The starting design is a 122-residue nanobody that lays its three CDRs and part of its framework against the strands and a neighbouring helix of a DUF3553 domain-containing protein from unclassified Acidobacteriota. Every structure and binding outcome here is computed, not measured.

Target: MFGYSVGDRVSQAQYGHGTITARNDHHTVIDFDEHGCRTFATRLVRLERSSTSAPSKPVRAKRRAPRRAQLA

Starting nanobody: QVQLVESGGGLVQAGGSLRLSCAASGSISSDYIMGWYRQAPGKQRELVAVISSYGSTLYADSVEGRSTISSDNAKNTVYLQLSSLKPEDTAVYYCNANRPLSPGSPPFEDYWGQGTQVTVSS

A model of the two together, with the target as the first chain:
């Protein structure tokens, strides 16, 4: 299967399961169940079909501390 | 190491415009994708717009036609011009820079700014 569509459930090796929310020839945007929204280059991202259902409500676990920023 | 600093948020009346800026300090490779995401109270963070170092873009449907993302690669800065603002655009806007994943590439790098508040009043 070469094409994915908005709404498809997918799995990506580092972020797990998510839903494609936007896509064009250059960018694929995925809302991951446990990691939030990420954008990938369409030509590079490696995805598999996922049999999981999207959460019926998004998990609202907000991380209070940002990832450590590397500031000069 | 990359640090992202957003600016340009604030209070604006419906129908108004704002220009958000995101300056990256440190080294960003030519294969990074930069962009803007937003999170309104009680909602998940969602895409607004992204741009590659080659200028290709993608906009969320909710802002297409009302936003323009652009970059100044010499300054490592990405801009988001928002116009025809609506109260539903009220959110914290986050800048992101990430390296596209591919087999055999270095560990994924994913950087987020601290966010800048945009508040659109009626």
């Amino acid at each position: 299967m070469f094409g994915y569509s908005v709404g498809d459930r997918v799995s990506q090796a580092q972020y797990g399961h998510g839903t494609i929310t936007a896509r064009n020839d250059h960018h694929t945007v995925i809302d991951f169940d446990e990691h939030g929204c990420r954008t990938f280059a369409t030509r590079l991202v490696r995805l598999e079909r996922s049999s999981t259902s999207a959460p019926s409500k998004p998990v609202r676990a907000k991380r209070r501390a940002p990832r450590r920023a590397q500031l000069a | 190491q990359v640090q992202l600093v957003e600016s340009g948020g604030g209070l604006v009346q419906a129908g108004g415009s704002l220009r958000l800026s995101c300056a990256a300090s440190g080294s960003i490779s030519s294969d990074y994708i930069m962009g803007w995401y937003r999170q309104a109270p009680g909602k998940q963070r969602e895409l607004v717009a992204v741009i590659s170092s080659y200028g290709s873009t993608l906009y969320a449907d909710s802002v297409e036609g009302r936003s323009t993302i652009s970059s100044d690669n010499a300054k490592n800065t990405v801009y988001l011009q928002l116009s025809s603002l609506k109260p539903e655009d009220t959110a914290v806007y986050y800048c992101n820079a990430n390296r596209p994943l591919s087999p055999g590439s270095p560990p994924f790098e994913d950087y987020w700014g601290q966010g800048t508040q945009v508040t659109v009043s009626s």

Numbering runs sequentially along each chain, without an antibody scheme. The binder's Ile33 rests on target His27, Thr39, Phe40 and Ala41, while its Tyr37 and Asn98 hydrogen-bond to Thr39. To either side, binder Leu58 covers the target around Ala22 and Val29, and binder Asp110 forms a salt bridge with target Arg38.

## Mutant 1

In silico, p.Ser52Pro with p.Leu101Asn sharply lowers affinity. Ser52 grazes target His27 and Leu101 leans on target Phe40, but the mutant has no reliable pose. Proline may distort CDR2, or asparagine may give up a hydrophobic contact.

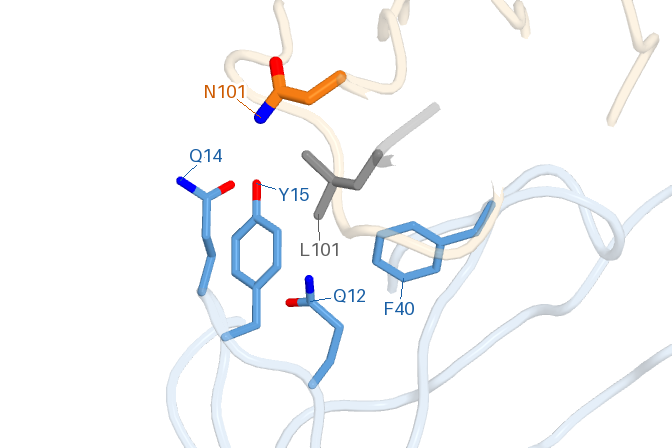
p.Leu101Asn is overlaid on the parent pose near target Tyr15 and Phe40, with the old side chain gray, the new orange and target residues blue. The close-ups each come from a single predicted structure, whose polar contacts are dashed; the text follows the consensus of the predictions, so the two can differ.

## Mutant 2

With p.Ile33Pro and p.Phe108Gln, the predicted hold is weaker. No dependable placement emerges. Phe108 only skims target Gln14 and Tyr15, so I suspect the proline at the central position 33, though neither substitution is isolated.

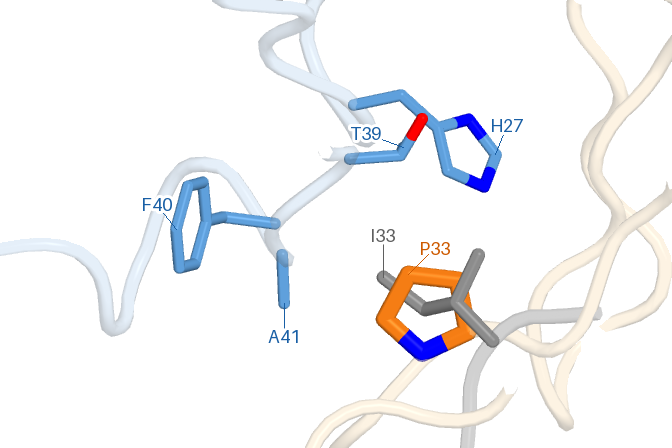
p.Ile33Pro faces target His27, Thr39, Phe40 and Ala41.

## Mutant 3

The modelled interaction of p.Ile51His with p.Leu101Met loses strength. Ile51 hardly reaches target His27, so histidine might disturb the nanobody's own packing, while methionine might fit target Phe40 less well. The pose is too uncertain to tell.

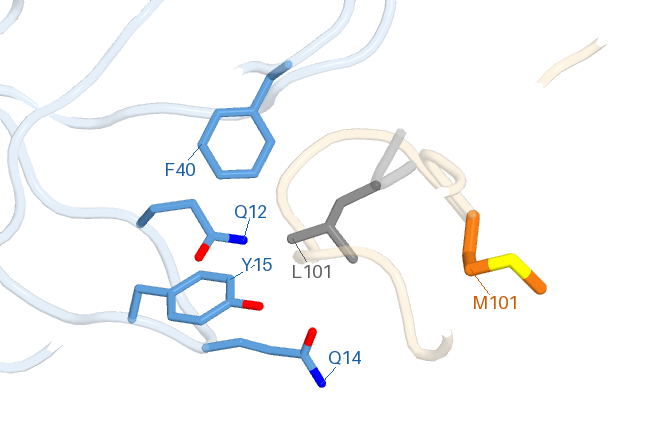
p.Leu101Met is overlaid on the parent pose near target Tyr15 and Phe40.

## Mutant 4

Binding after p.Ser52Phe is predicted to be weaker. The light touch on target His27 gives way to an uncertain pose, suggesting too little room for a ring.

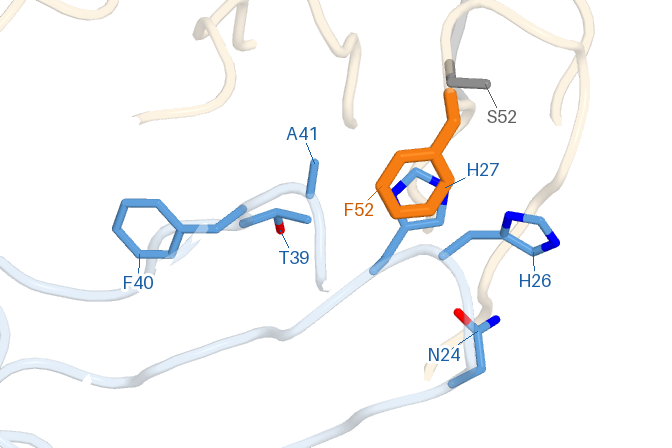
p.Ser52Phe is overlaid on the parent pose near target His26 and His27.

## Mutant 5

For computed binding, p.Leu58Val with p.Phe108Trp is a large step backward. Leu58 spans target Ala22, Arg23, Asn24, His27 and Val29, which the shorter valine may fail to cover. The mutant has no trustworthy pose, and tryptophan's share is unknown.

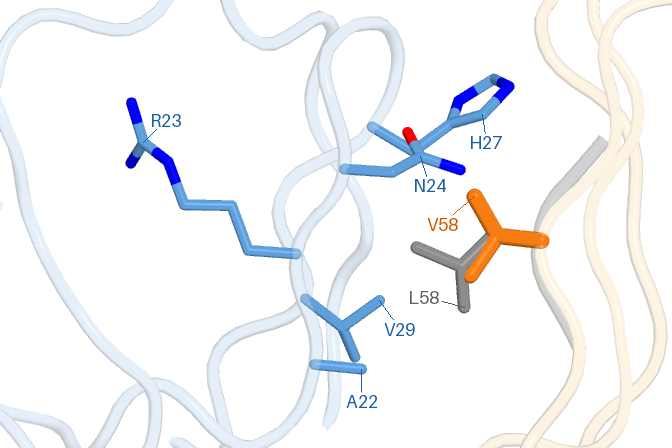
p.Leu58Val is overlaid on the parent pose near target Ala22, His27 and Val29.

## Mutant 6

In silico, p.Ser52Asp improves affinity. The pose shifts, and aspartate packs against target His27, which serine only brushed. A short carboxylate plausibly complements the imidazole without phenylalanine's bulk. This becomes the parent sequence.

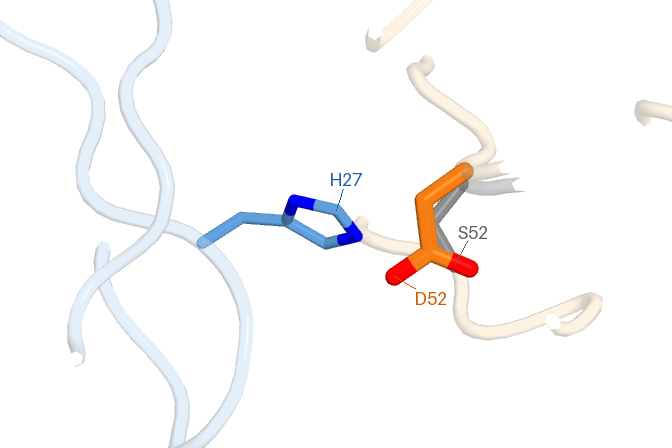
p.Ser52Asp sits beside target His27.

## Mutant 7

With p.Ser56Leu, the predicted hold is much weaker. Serine nestles against target His26, with a backbone hydrogen bond to target His27. The mutant cannot be placed reliably, perhaps because leucine crowds this close approach.

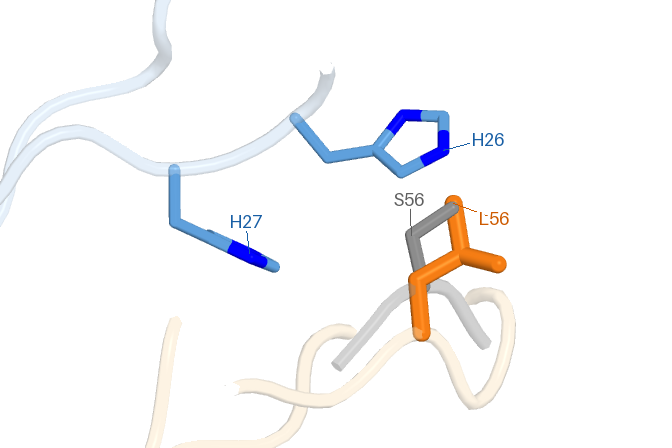
p.Ser56Leu faces target His26 and His27.

## Mutant 8

The modelled interaction of p.Asn98Met with p.Glu109Leu gains strength. Position 98 trades a hydrogen bond to the target's Thr39 backbone for packing on Arg38 and Phe40, which suits a flexible nonpolar chain. Neither residue at 109 makes lasting contact, though an indirect contribution is possible.

As the pose shifts, binder Asp31 forms a salt bridge with target Arg43, and Ile33 and Pro107 pick up target Thr39 and Gln14, respectively. Binder Leu58 leaves target Asn24, and Leu101 leaves target Phe40. Both substitutions carry forward.

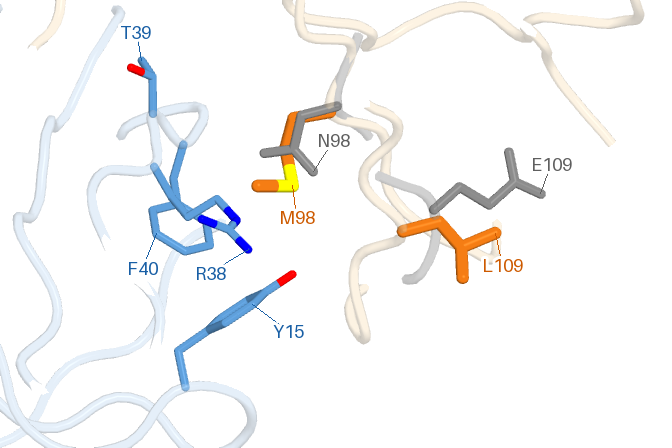
p.Asn98Met and p.Glu109Leu appear with target Tyr15, Arg38, Thr39 and Phe40.

## Mutant 9

Predicted binding after p.Pro106Ile is about the same. A glancing contact with target Leu44 becomes one with target Gln12, and the parent sequence keeps proline.

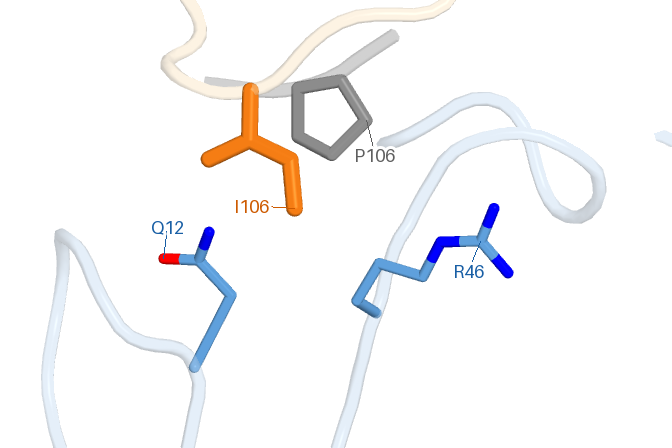
p.Pro106Ile appears near target Gln12 and Arg46, with the parent overlaid on the new pose.

## Mutant 10

For computed binding, p.Ser53Asp with p.Asp110Glu is an improvement. Glutamate keeps the salt bridge to target Arg38 and hydrogen bond to target Tyr15, and adds packing on that tyrosine, plausibly through its extra methylene. Position 53 has no persistent contact either way. Binder Asp31 gains target Leu44, while Thr57 loses its backbone bond to target Asn24 and Met98 leaves target Phe40. Both substitutions are kept.

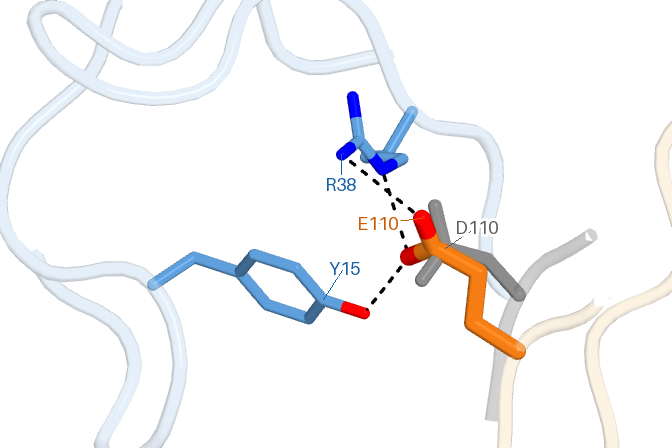
p.Asp110Glu faces target Tyr15 and Arg38.

## Mutant 11

In silico, combining p.Asp31Ala, p.Ile33Asn, p.Val50Tyr and p.Gly104Glu greatly reduces affinity. No convincing pose remains. Losing the charge paired with target Arg43, or putting polarity and bulk against target His27 and Thr39, could each be responsible.

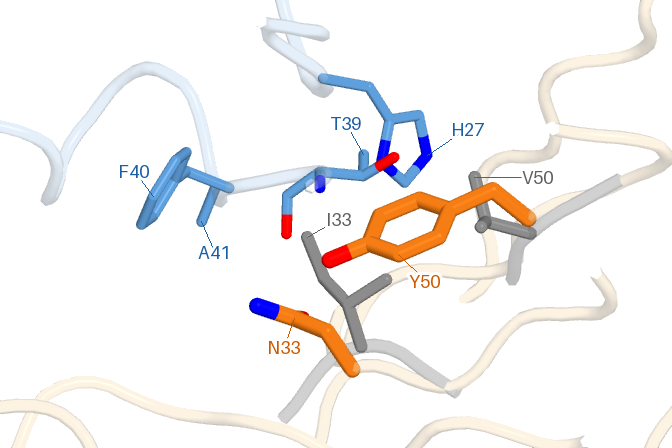
p.Ile33Asn and p.Val50Tyr are overlaid on the parent pose near target His27 and Thr39.

## Mutant 12

With p.Asp52Thr and p.Glu110Asp, the predicted hold is far weaker. The parent's contacts with target His27, Tyr15 and Arg38 can no longer be assigned. Earlier parents tolerate Asp110, which points tentatively to the branched, uncharged threonine.

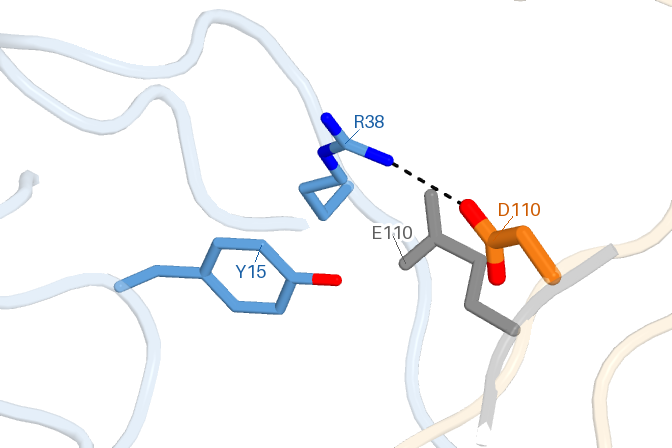
p.Glu110Asp faces target Tyr15 and Arg38.

## Mutant 13

The modelled interaction of p.Gly104Ile with p.Phe108Ile loses strength. By now Phe108 packs against target Gln14, Phe40, Leu44 and Val45. Isoleucine keeps the backbone bond to Gln14 but misses Leu44 and Val45, a likely cost even though binder Met98 regains Phe40. Position 104 stays peripheral, and binder Pro106 loses target Arg46.

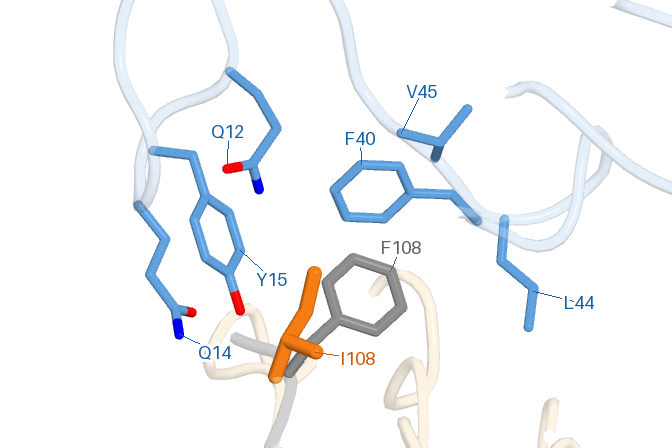
p.Phe108Ile appears with target Gln14, Phe40, Leu44 and Val45.

## Mutant 14

Binding after p.Ile33Val, p.Pro100Phe, p.Ser102Ala and p.Phe108Trp is predicted to be stronger. Val33 retains its partners, Phe100 still rests on target Leu44, and position 102 stays clear. Trp108 exchanges packing on target Gln14 for Ala41, keeping its backbone bond and other neighbours. Elsewhere, Tyr54 meets target Arg43, Ser56 hydrogen-bonds to target His26 and Met98 regains target Phe40, while Pro106 leaves target Arg46.

The larger rings may cover this hydrophobic patch better, but no substitution can be credited alone. All four enter the parent sequence.

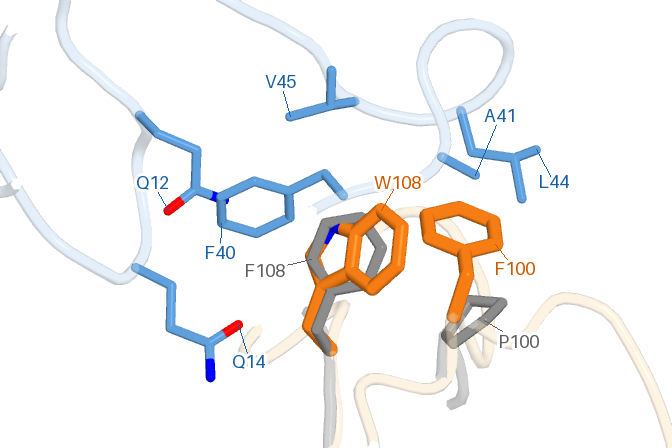
p.Phe108Trp and p.Pro100Phe appear near target Phe40, Ala41, Leu44 and Val45, with the parent overlaid on the new pose.

## Mutant 15

For computed binding, combining p.Ser56Lys, p.Thr57Ser, p.Leu58Asp and p.Phe100Leu is a major setback. The placement is unreliable, but lysine may crowd target His26, and aspartate seems a poor match for target Ala22 and Val29, where leucine sat.

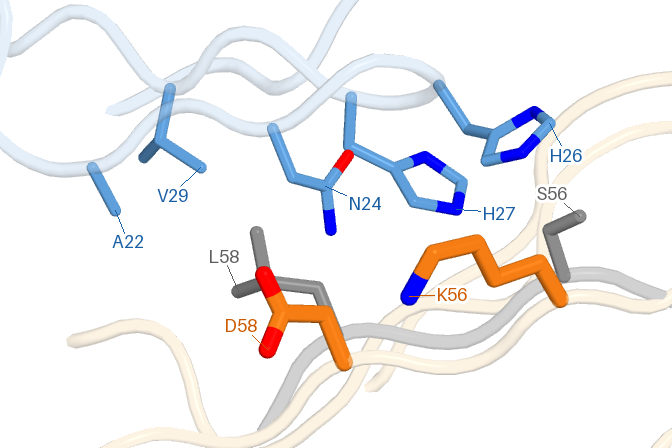
p.Ser56Lys and p.Leu58Asp are overlaid on the parent pose near target Ala22, His26 and Val29.

## Mutant 16

In silico, p.Leu58His with p.Trp108Met cuts affinity steeply. No clear pose survives. Histidine brings polarity toward target Ala22 and Val29, and methionine lacks the broad ring covering target Phe40 and Leu44, so both patches may suffer.

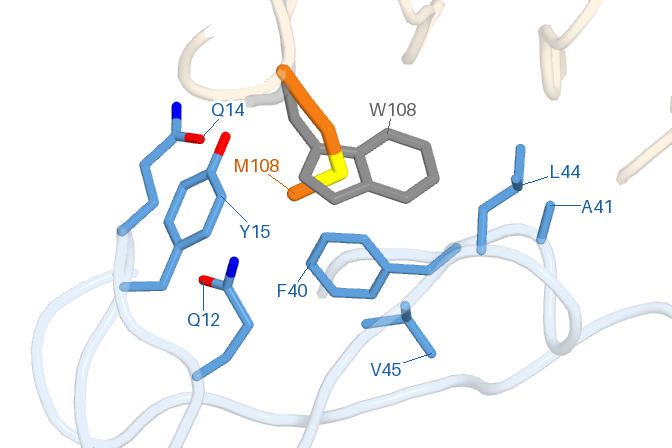
p.Trp108Met is overlaid on the parent pose near target Phe40, Leu44 and Val45.

## Mutant 17

With p.Val33Tyr, p.Ser56Leu, p.Trp108Thr and p.Glu110Gln, the predicted hold is much weaker. The new contacts are uncertain. Leu56 is costly alone in an earlier parent, and the rest add bulk near target Thr39, remove a ring from target Phe40 and neutralize the partner of target Arg38.

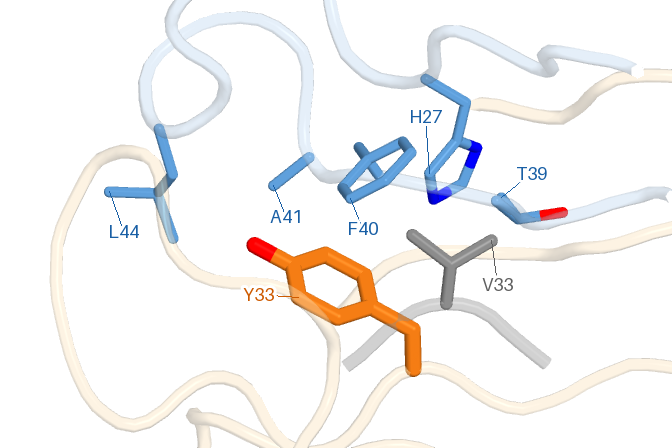
p.Val33Tyr faces target His27, Thr39, Phe40 and Ala41.

## Mutant 18

The modelled interaction with p.Asp52Glu, p.Ser56Asp, p.Phe100Tyr and p.Glu110Ile loses a great deal of strength. Isoleucine cannot reproduce glutamate's polar bonds to target Tyr15 and Arg38, and the new acids may fit poorly around target His26 and His27. With no settled pose, the cause stays open.

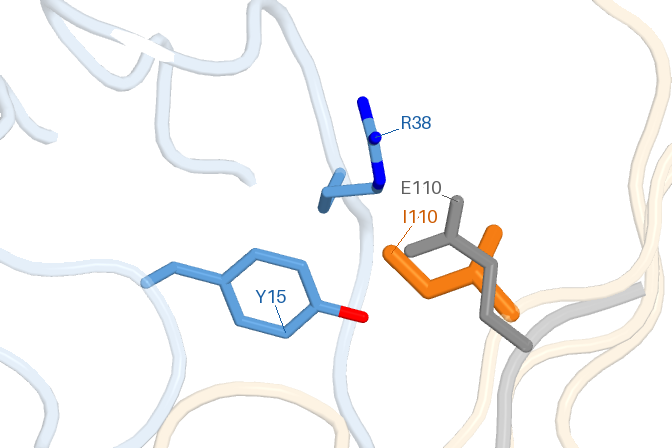
p.Glu110Ile is overlaid on the parent pose near target Tyr15 and Arg38.

## What the target wants

The best design is mutant 14, which has a confidently modelled interface and is predicted to bind far better than the start.

Final nanobody: QVQLVESGGGLVQAGGSLRLSCAASGSISSDYVMGWYRQAPGKQRELVAVIDDYGSTLYADSVEGRSTISSDNAKNTVYLQLSSLKPEDTAVYYCNAMRFLAPGSPPWLEYWGQGTQVTVSS

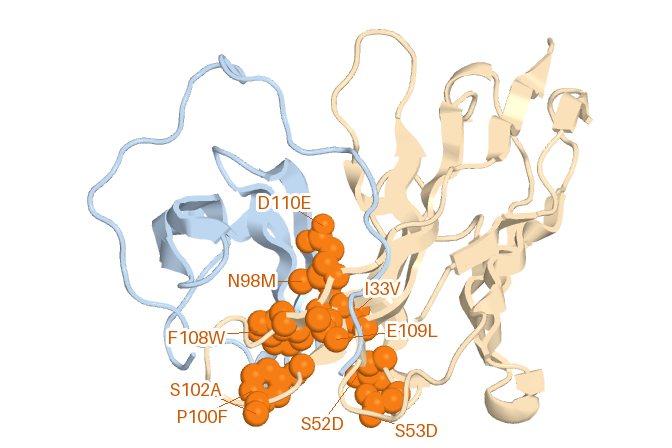
The final complex shows the target in pale blue and the binder in pale orange, with side chains that differ from the start as orange spheres.

The predictions favor compact nonpolar side chains at binder positions 33 and 50 over target His27 and Thr39, with Tyr37 hydrogen-bonding alongside. In CDR2 they favor the short Asp52 and Ser56 against the target's histidines, and Leu58 over its Ala22 and Val29.

In CDR3 they favor a large aromatic at 108 for target Phe40, Ala41, Leu44 and Val45, with Met98 and Glu110 engaging target Tyr15 and Arg38. A further acid, binder Asp31, pairs with target Arg43. Most of these preferences are inferred from combined substitutions, whereas position 106 tolerates isoleucine on its own.

The clearest thing to avoid is bulk at 52 or 56, where single substitutions weaken predicted binding. Less directly, the models argue against proline, polar or large residues at 33, shorter or polar ones at 58, and losing the ring at 108 or the charge at 110.